Q: What surface of the target does the binder cover?

A: A largely helical patch on dynein light chain Tctex-type 1 from Entelegynae, where aromatic and aliphatic side chains lie among lysines and glutamates. All structures and binding outcomes here are computed, not measured.

Q: The target sequence is: MGKVQFPADVVSDIIKSVIREVFEQAKDVYPEIFAEKWAALIEEKVLWNLSKLNNPFNYIVCCAIMQKNGAGLHCISSCYWDDSTDGSCTIRWENFYLNCIVTVYGMSI

The starting binder, a nanobody numbered sequentially along its chain, is: QVQLQESGGGLVQAGGSLRLSCAASGSGADTADFGWYRQAPGKEREFVAAILSDGRTEYRDSVKGRFTISRDNAKNTVYLQMNSLKPEDTAVYYCAAFLIEYLGYYVYWGQGTQVTVSS

Predicted structure:
Amino acid sequence: MGKVQFPADVVSDIIKSVIREVFEQAKDVYPEIFAEKWAALIEEKVLWNLSKLNNPFNYIVCCAIMQKNGAGLHCISSCYWDDSTDGSCTIRWENFYLNCIVTVYGMSI
Amino acid sequence: QVQLQESGGGLVQAGGSLRLSCAASGSGADTADFGWYRQAPGKEREFVAAILSDGRTEYRDSVKGRFTISRDNAKNTVYLQMNSLKPEDTAVYYCAAFLIEYLGYYVYWGQGTQVTVSS
Repeated sequence: MGKVQFPADVVSDIIKSVIREVFEQAKDVYPEIFAEKWAALIEEKVLWNLSKLNNPFNYIVCCAIMQKNGAGLHCISSCYWDDSTDGSCTIRWENFYLNCIVTVYGMSI
Repeated sequence: QVQLQESGGGLVQAGGSLRLSCAASGSGADTADFGWYRQAPGKEREFVAAILSDGRTEYRDSVKGRFTISRDNAKNTVYLQMNSLKPEDTAVYYCAAFLIEYLGYYVYWGQGTQVTVSS
């Protein structure tokens, strides 16, 4: 009996595609008042694409957008779940003005 | 589709004031966020001011205290009050509308209005 595994490669491709699509429209300068709307849009688009996979998973999507200011950022998570089926995928993206980090967690139903 | 029409540009002496207007129409104009950008000859277009549909604002540092962005949501019109104008404020000023609809992010631009500040 085969269990469905967290599809890390497909999830990675979805995240990368959504980030590229959103930031092609957003233009160069990062006015801080837009970051919340960009993050919400990325999360909505990622969840939309994940829903089309029809896999038996619950998903959590986290998006962090940070203006580049010279400070370092470390982002780490720990999970208590089923290691045989559940997983996560993190994609980091940046341009000249900002950093964007998106993580998807998937937990088998 | 949002359509934008700017007005209020012109020639003014240093220290003077102008008020720019941007009338927005079309689907989504009532929920859009707006910004003013400017472009001087030979330079890149730069951010001036933005106002969200909920009223939050942001300004370029060089115009803080001199420029005020505001909006009339009933008329879907955005204003830029420019006081204490300086020759370096000379540029074509563009209104922009930013809209999120149906998993899309859209930016719409006006045609621009010339502001010239003489010394």

How would Ala50 to Asp and Tyr105 to Gly, in its binding loops CDR2 and CDR3, change the interaction?

A: Ala50 rests against target Phe34, while Tyr105 contacts target Gln25, Ala26, Trp38 and Leu41, hydrogen bonding to Trp38. The pair is predicted to weaken binding greatly, leaving no reliable pose. Losing a ring and putting charge beside a hydrophobic residue could both contribute.

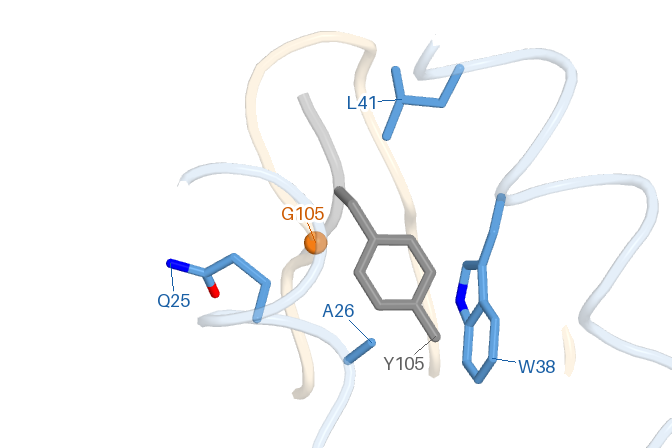
Tyr105 to Gly laid onto the earlier pose near target Gln25 and Trp38, with the old side chain gray, the new orange and target residues blue. Each close-up shows one of several predicted models, with close polar atoms joined by dashes; the discussion ignores those that don't recur across predictions.

Q: True or false: Leu52 to Val, Glu58 to Leu, Phe98 to Ser and Leu103 to Asp would outperform the incumbent, the best design so far.

A: Leu52, Glu58 and Phe98 together cover the target from Pro31 to Phe34, and Leu103 meets target Glu44, Lys45 and Trp48. False: predicted binding is far worse. No dependable pose emerges, perhaps because several hydrophobic contacts are disturbed at once.

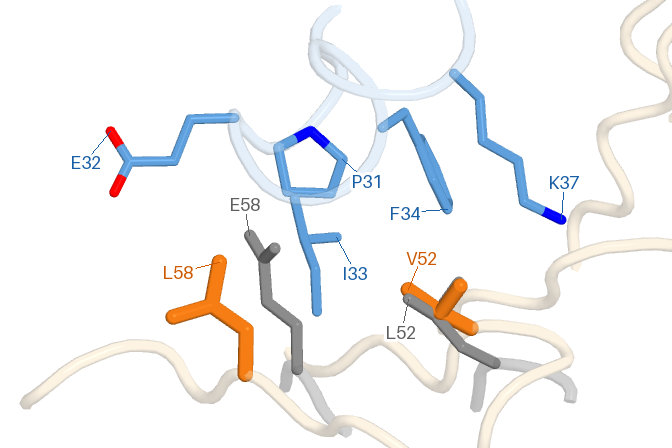
Glu58 to Leu and Leu52 to Val, near target Pro31, Ile33 and Phe34.

Q: My colleague thinks Ala32 to Leu with Val107 to Thr binds more poorly. Does it?

A: Ala32, in CDR1, has no steady contact, and Val107 grazes target Gln25. No, modelled binding is stronger, and this becomes the incumbent. Thr107 brushes target Tyr30 and Tyr105 leaves target Ala26, which hardly explains the gain.

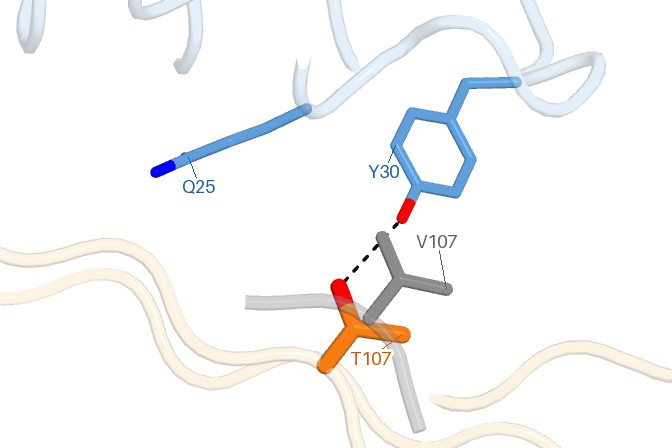
Val107 to Thr, near target Gln25 and Tyr30.

Q: Is a design with Ile100 to Tyr, Tyr102 to Phe, Leu103 to Ile and Tyr105 to Ala better, worse or the same?

A: Ile100 touches target Lys37, Tyr102 target Glu44, and Leu103 the patch around target Trp48. Tyr105 meets target Gln25, Leu41 and Tyr30. The prediction is worse. Tyr100 reaches target Phe34, Lys37 and Trp38, and Phe102 takes over Leu103's contacts, but Ile103 scarcely touches and Ala105 keeps only target Gln25. The new packing apparently cannot repay the losses.

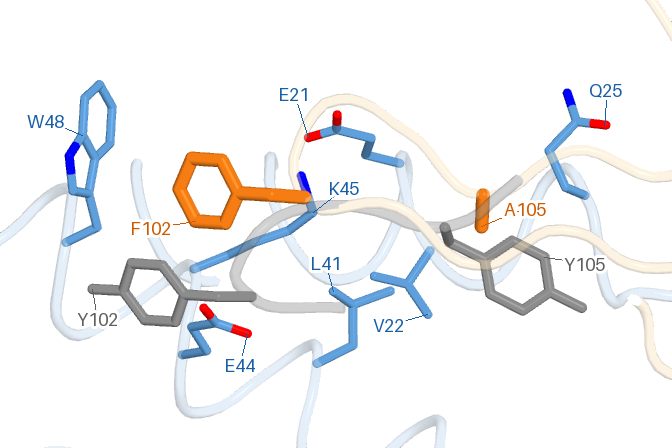
Tyr105 to Ala and Tyr102 to Phe, near target Gln25, Lys45 and Trp48.

Q: What happens to binding with Arg56 to Thr, Tyr102 to Val, Leu103 to Trp and Thr107 to Ser?

A: Arg56 forms a salt bridge with target Glu36, Tyr102 and Leu103 share target Glu44, and Thr107 skims target Tyr30. Predicted binding falls sharply, with no trustworthy pose. Tryptophan may be too bulky at 103, though nothing isolates it.

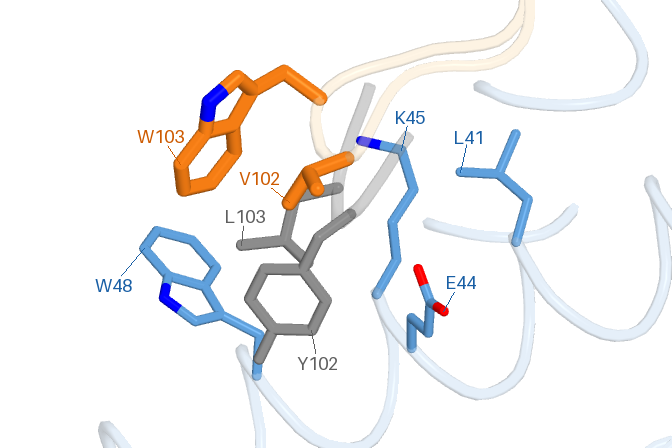
Leu103 to Trp and Tyr102 to Val, near target Glu44, Lys45 and Trp48.

Q: Do Phe98 to Val and Gly104 to Ile leave affinity intact?

A: Phe98 lies against target Phe34, and Gly104 grazes target Leu41. No, predicted affinity drops, and the placement is uncertain. Lost contact between the two aromatic rings is one plausible cause.

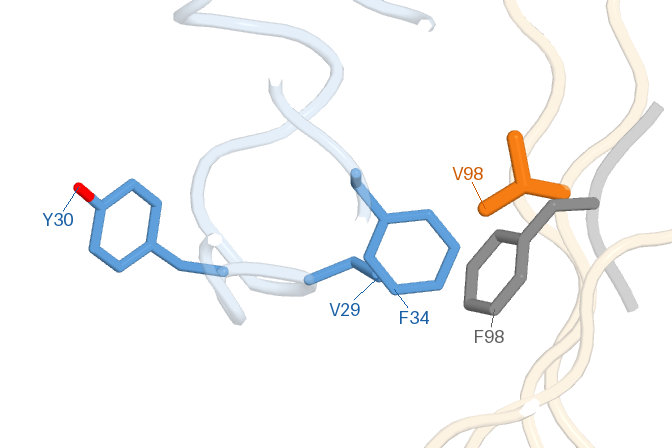
Phe98 to Val, near target Val29, Tyr30 and Phe34.

Q: How would Leu52 to Ile and Thr107 to Val change the interaction?

A: Leu52 covers target Ile33 and Phe34, and Thr107 brushes target Tyr30. Little change is predicted, so the incumbent stays. Ile52 keeps both partners, Val107 grazes target Gln25, and Ala50 gains target Pro31. Position 52 seems to accept a similarly sized aliphatic side chain.

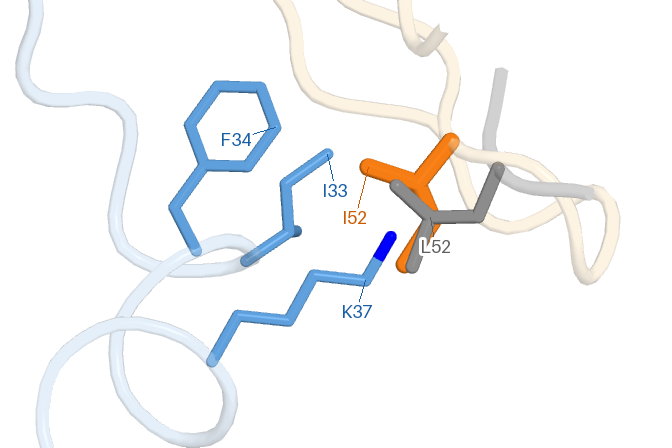
Leu52 to Ile, near target Ile33 and Phe34.

Q: True or false: Tyr105 to Trp would outperform the incumbent.

A: Tyr105 contacts target Gln25 and Leu41 and hydrogen bonds to target Tyr30. True, according to the prediction, and it is carried forward. Trp105 lies against target Gln25, Phe34, Lys37, Trp38 and Leu41, with a backbone hydrogen bond to Gln25. This lone substitution earns the credit, probably because its larger ring system covers more hydrophobic surface.

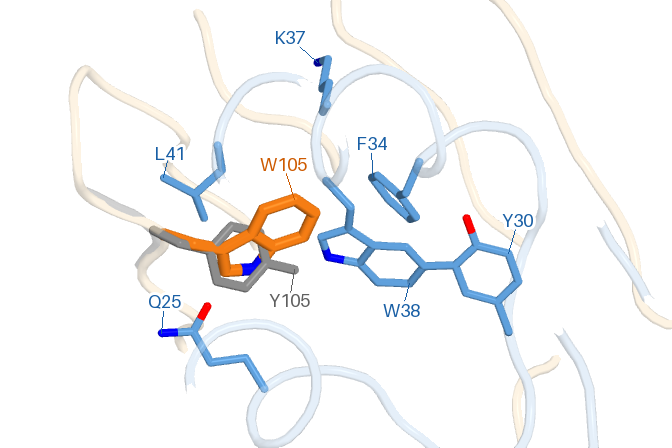
Tyr105 to Trp, near target Gln25, Phe34, Trp38 and Leu41.

Q: My colleague expects poorer binding from Asp33 to Met, Ala50 to Tyr, Gly104 to Glu and Trp105 to Lys. Do you agree?

A: Asp33 forms a salt bridge with target Lys37 and, like Ala50 and Trp105, touches target Phe34. Gly104 skims target Leu41. Yes, computed binding is much poorer, without a credible pose. Losing the salt bridge and the tryptophan may both hurt, as may crowding at 50.

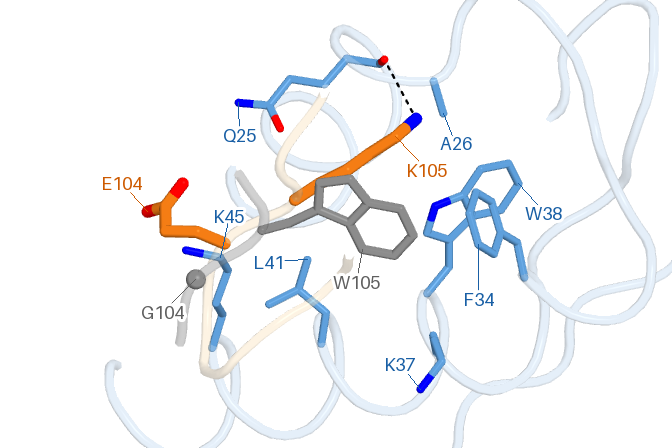
Trp105 to Lys and Gly104 to Glu, near target Phe34, Trp38 and Leu41.

Q: Is Leu52 to Tyr with Thr57 to Leu better, worse or the same?

A: Leu52 sits on target Ile33 and Phe34, and Thr57 just reaches that isoleucine. Far worse, the prediction says, and no pose is convincing. Tyrosine may overfill a space that fits leucine or isoleucine, although Leu57 could share the blame.

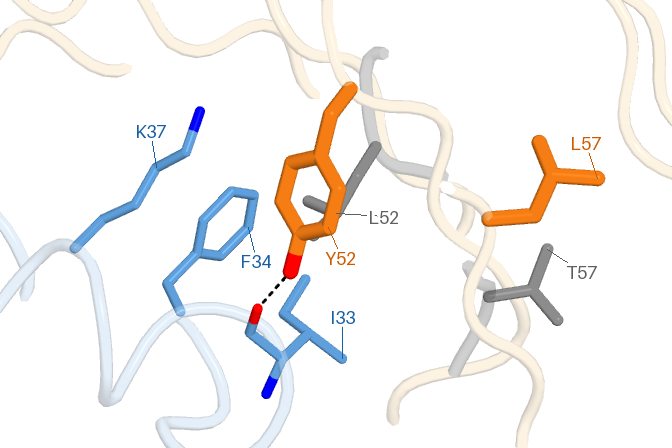
Leu52 to Tyr and Thr57 to Leu, near target Ile33 and Phe34.

Q: Suppose Asp54 to Ser and Gly104 to Asn go in. What happens?

A: Asp54 has no lasting contact, and Gly104 lightly touches target Leu41. Predicted binding increases, making this the incumbent. Asn104 rests against target Gln25 and hydrogen bonds to it, while Glu58 loses its bond to the backbone of target Glu32. Pairing the two amides may help, but Ser54, though out of contact, cannot be discounted.

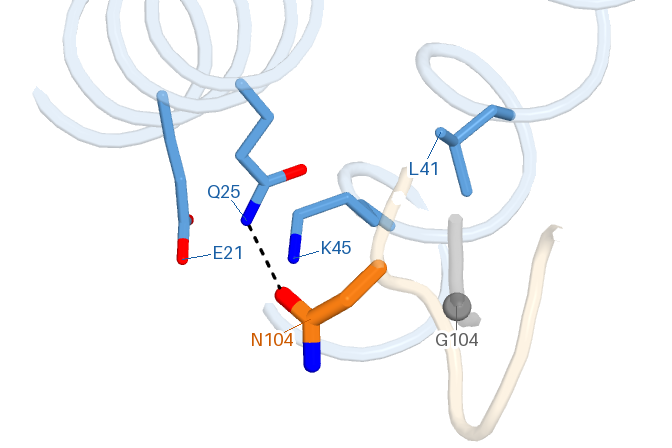
Gly104 to Asn, near target Gln25 and Leu41.

Q: Does affinity stay intact with Asp33 to Tyr and Leu103 to Val?

A: Asp33 pairs with target Lys37 and touches target Phe34, while Leu103 meets target Glu44, Lys45 and Trp48. No, expected affinity drops steeply, and the pose is unresolved. Tyrosine cannot keep the salt bridge and valine has less reach, so either could be responsible.

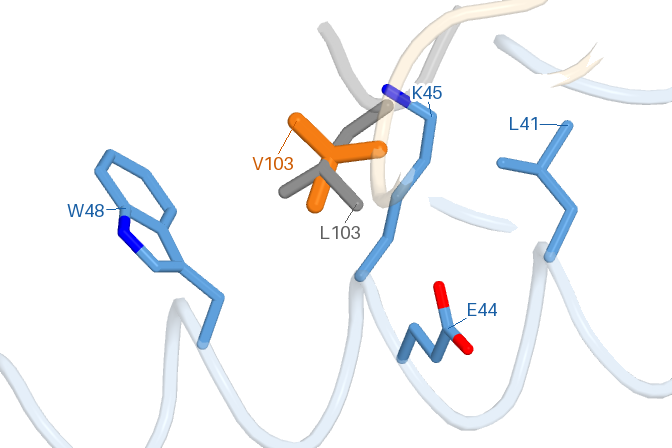
Leu103 to Val, near target Glu44, Lys45 and Trp48.

Q: How would Asp30 to Ser, Arg56 to Glu, Thr57 to Ala and Glu58 to Asp alter the interaction?

A: Asp30 has no steady partner. The other three touch target Ile33, Thr57 only faintly, and Arg56 pairs with target Glu36. The modelled interaction weakens. The Ile33 contacts persist, but the salt bridge goes, as do Asn104's hydrogen bond and packing against target Val29 and Tyr30. These losses may together outweigh new CDR3 contacts with target Lys37 and Glu44.

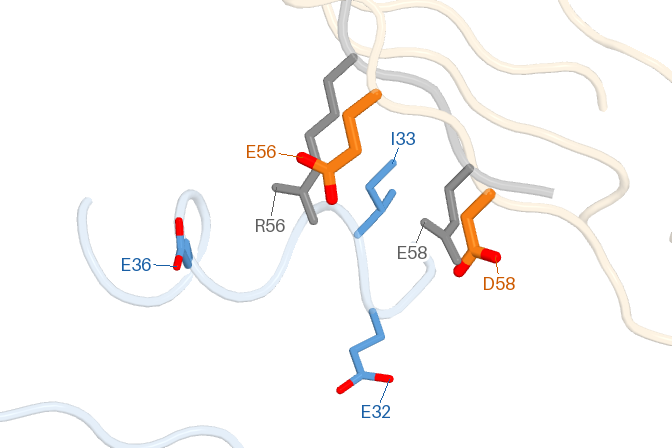
Glu58 to Asp and Arg56 to Glu, near target Glu32, Ile33 and Glu36.

Q: True or false: Ala50 to Val with Asn104 to Leu would beat the incumbent.

A: Ala50 touches target Phe34, and Asn104 hydrogen bonds to target Gln25. False: a tie is predicted, and the incumbent stays. Val50 adds target Ile33, while Leu104 makes only glancing contacts. Extra packing and Glu58's restored bond to target Glu32 may offset the lost hydrogen bond.

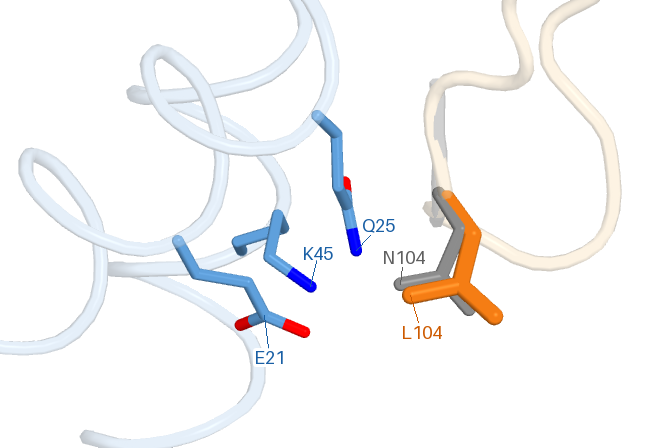
Asn104 to Leu, near target Glu21, Gln25 and Lys45.

Q: Would Thr31 to Glu, Glu58 to Asp, Tyr102 to Asn and Asn104 to Gln bind more poorly, as my colleague suspects?

A: Thr31 and Tyr102 lack steady contacts, Glu58 touches target Ile33, and Asn104 bonds to target Gln25. No, predicted binding is comparable, and the incumbent remains. Asp58 keeps the packing and Gln104 the hydrogen bond, probably because each preserves the original chemistry.

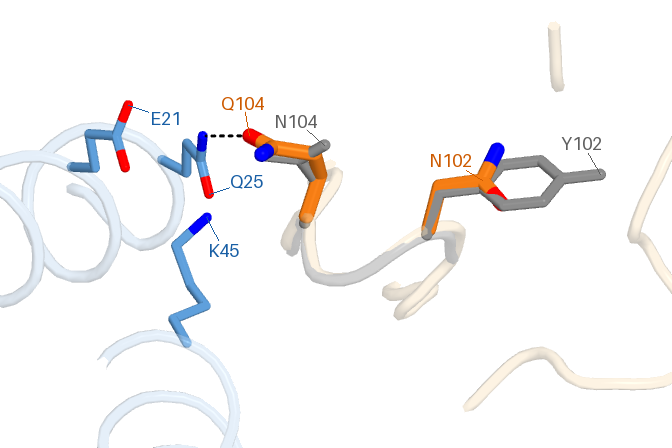
Asn104 to Gln and Tyr102 to Asn, near target Gln25 and Lys45.

Q: Is the design with Ser53 to Arg, Arg56 to Glu, Glu101 to His and Tyr106 to Leu better, worse or the same?

A: Only Arg56 has steady contacts, with target Ile33 and Glu36. The prediction is better, and this becomes the incumbent. Glu56 keeps the packing without the salt bridge, which therefore seems dispensable. Glu58 regains its bond to target Glu32, and framework residue Phe47 leaves target Tyr30. The contacts do not clearly explain the gain.

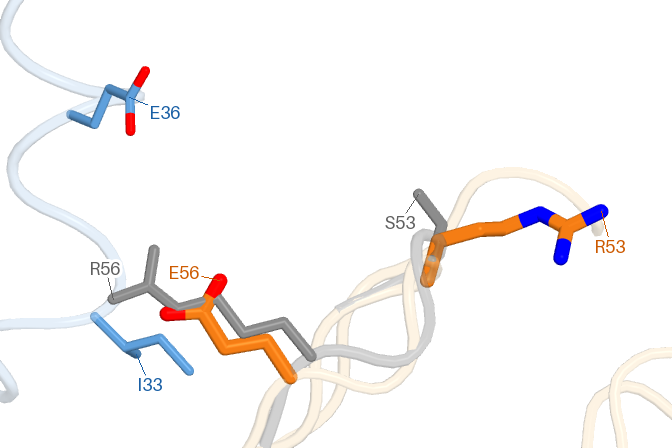
Arg56 to Glu and Ser53 to Arg, near target Ile33 and Glu36.

Q: What happens if Glu56 to Tyr and Trp105 to Pro are introduced?

A: Glu56 touches target Ile33, and Trp105 spans target Gln25, Ala26, Phe34 and Trp38. Computed binding decreases greatly, with no reliable pose. Proline removes the aromatic surface and constrains the backbone, a likely cause, though Tyr56 may contribute.

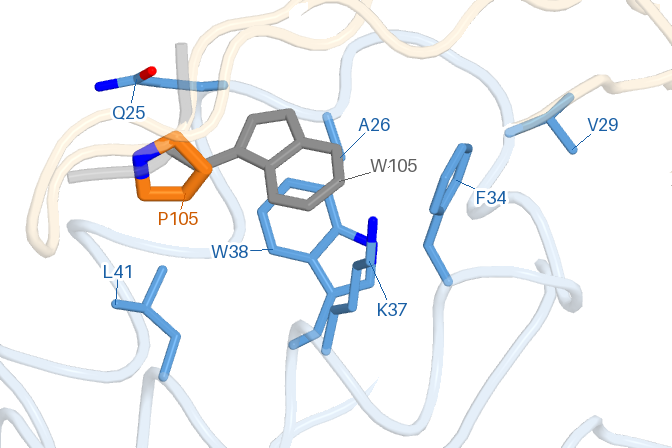
Trp105 to Pro, near target Gln25, Phe34 and Trp38.

Q: Which design is best overall?

A: The one carrying Ala32 to Leu, Ser53 to Arg, Asp54 to Ser, Arg56 to Glu, Glu101 to His, Gly104 to Asn, Tyr105 to Trp, Tyr106 to Leu and Val107 to Thr. It is predicted to bind far better than the start, with a confidently modelled interface.

Its sequence is: QVQLQESGGGLVQAGGSLRLSCAASGSGADTLDFGWYRQAPGKEREFVAAILRSGETEYRDSVKGRFTISRDNAKNTVYLQMNSLKPEDTAVYYCAAFLIHYLNWLTYWGQGTQVTVSS

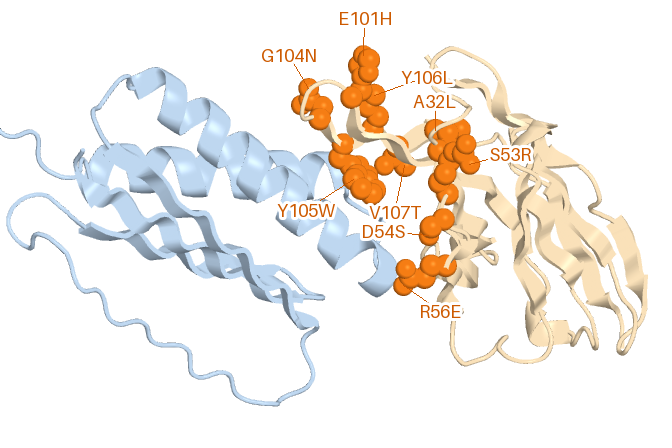
The whole final complex, with the target pale blue, the binder pale orange and side chains that differ from the start as orange spheres.

Q: What does this target want from a binder?

A: The predictions favor hydrophobic cover around target Ile33 and Phe34: a small residue at binder position 50, leucine or isoleucine at 52, and phenylalanine at 98. They favor tryptophan at 105, reaching target Phe34 and Trp38, and leucine at 103 against target Lys45 and Trp48. Polar support comes from Asp33 pairing with target Lys37, Glu58 bonding to the target backbone, and an amide at 104 facing target Gln25, though the last two appear replaceable.

They disfavor losing the ring at 98 or 105, putting charge at 50 or tyrosine at 50 or 52, and replacing Asp33 or Leu103. Those warnings all come from combined substitutions, so each remains an inference.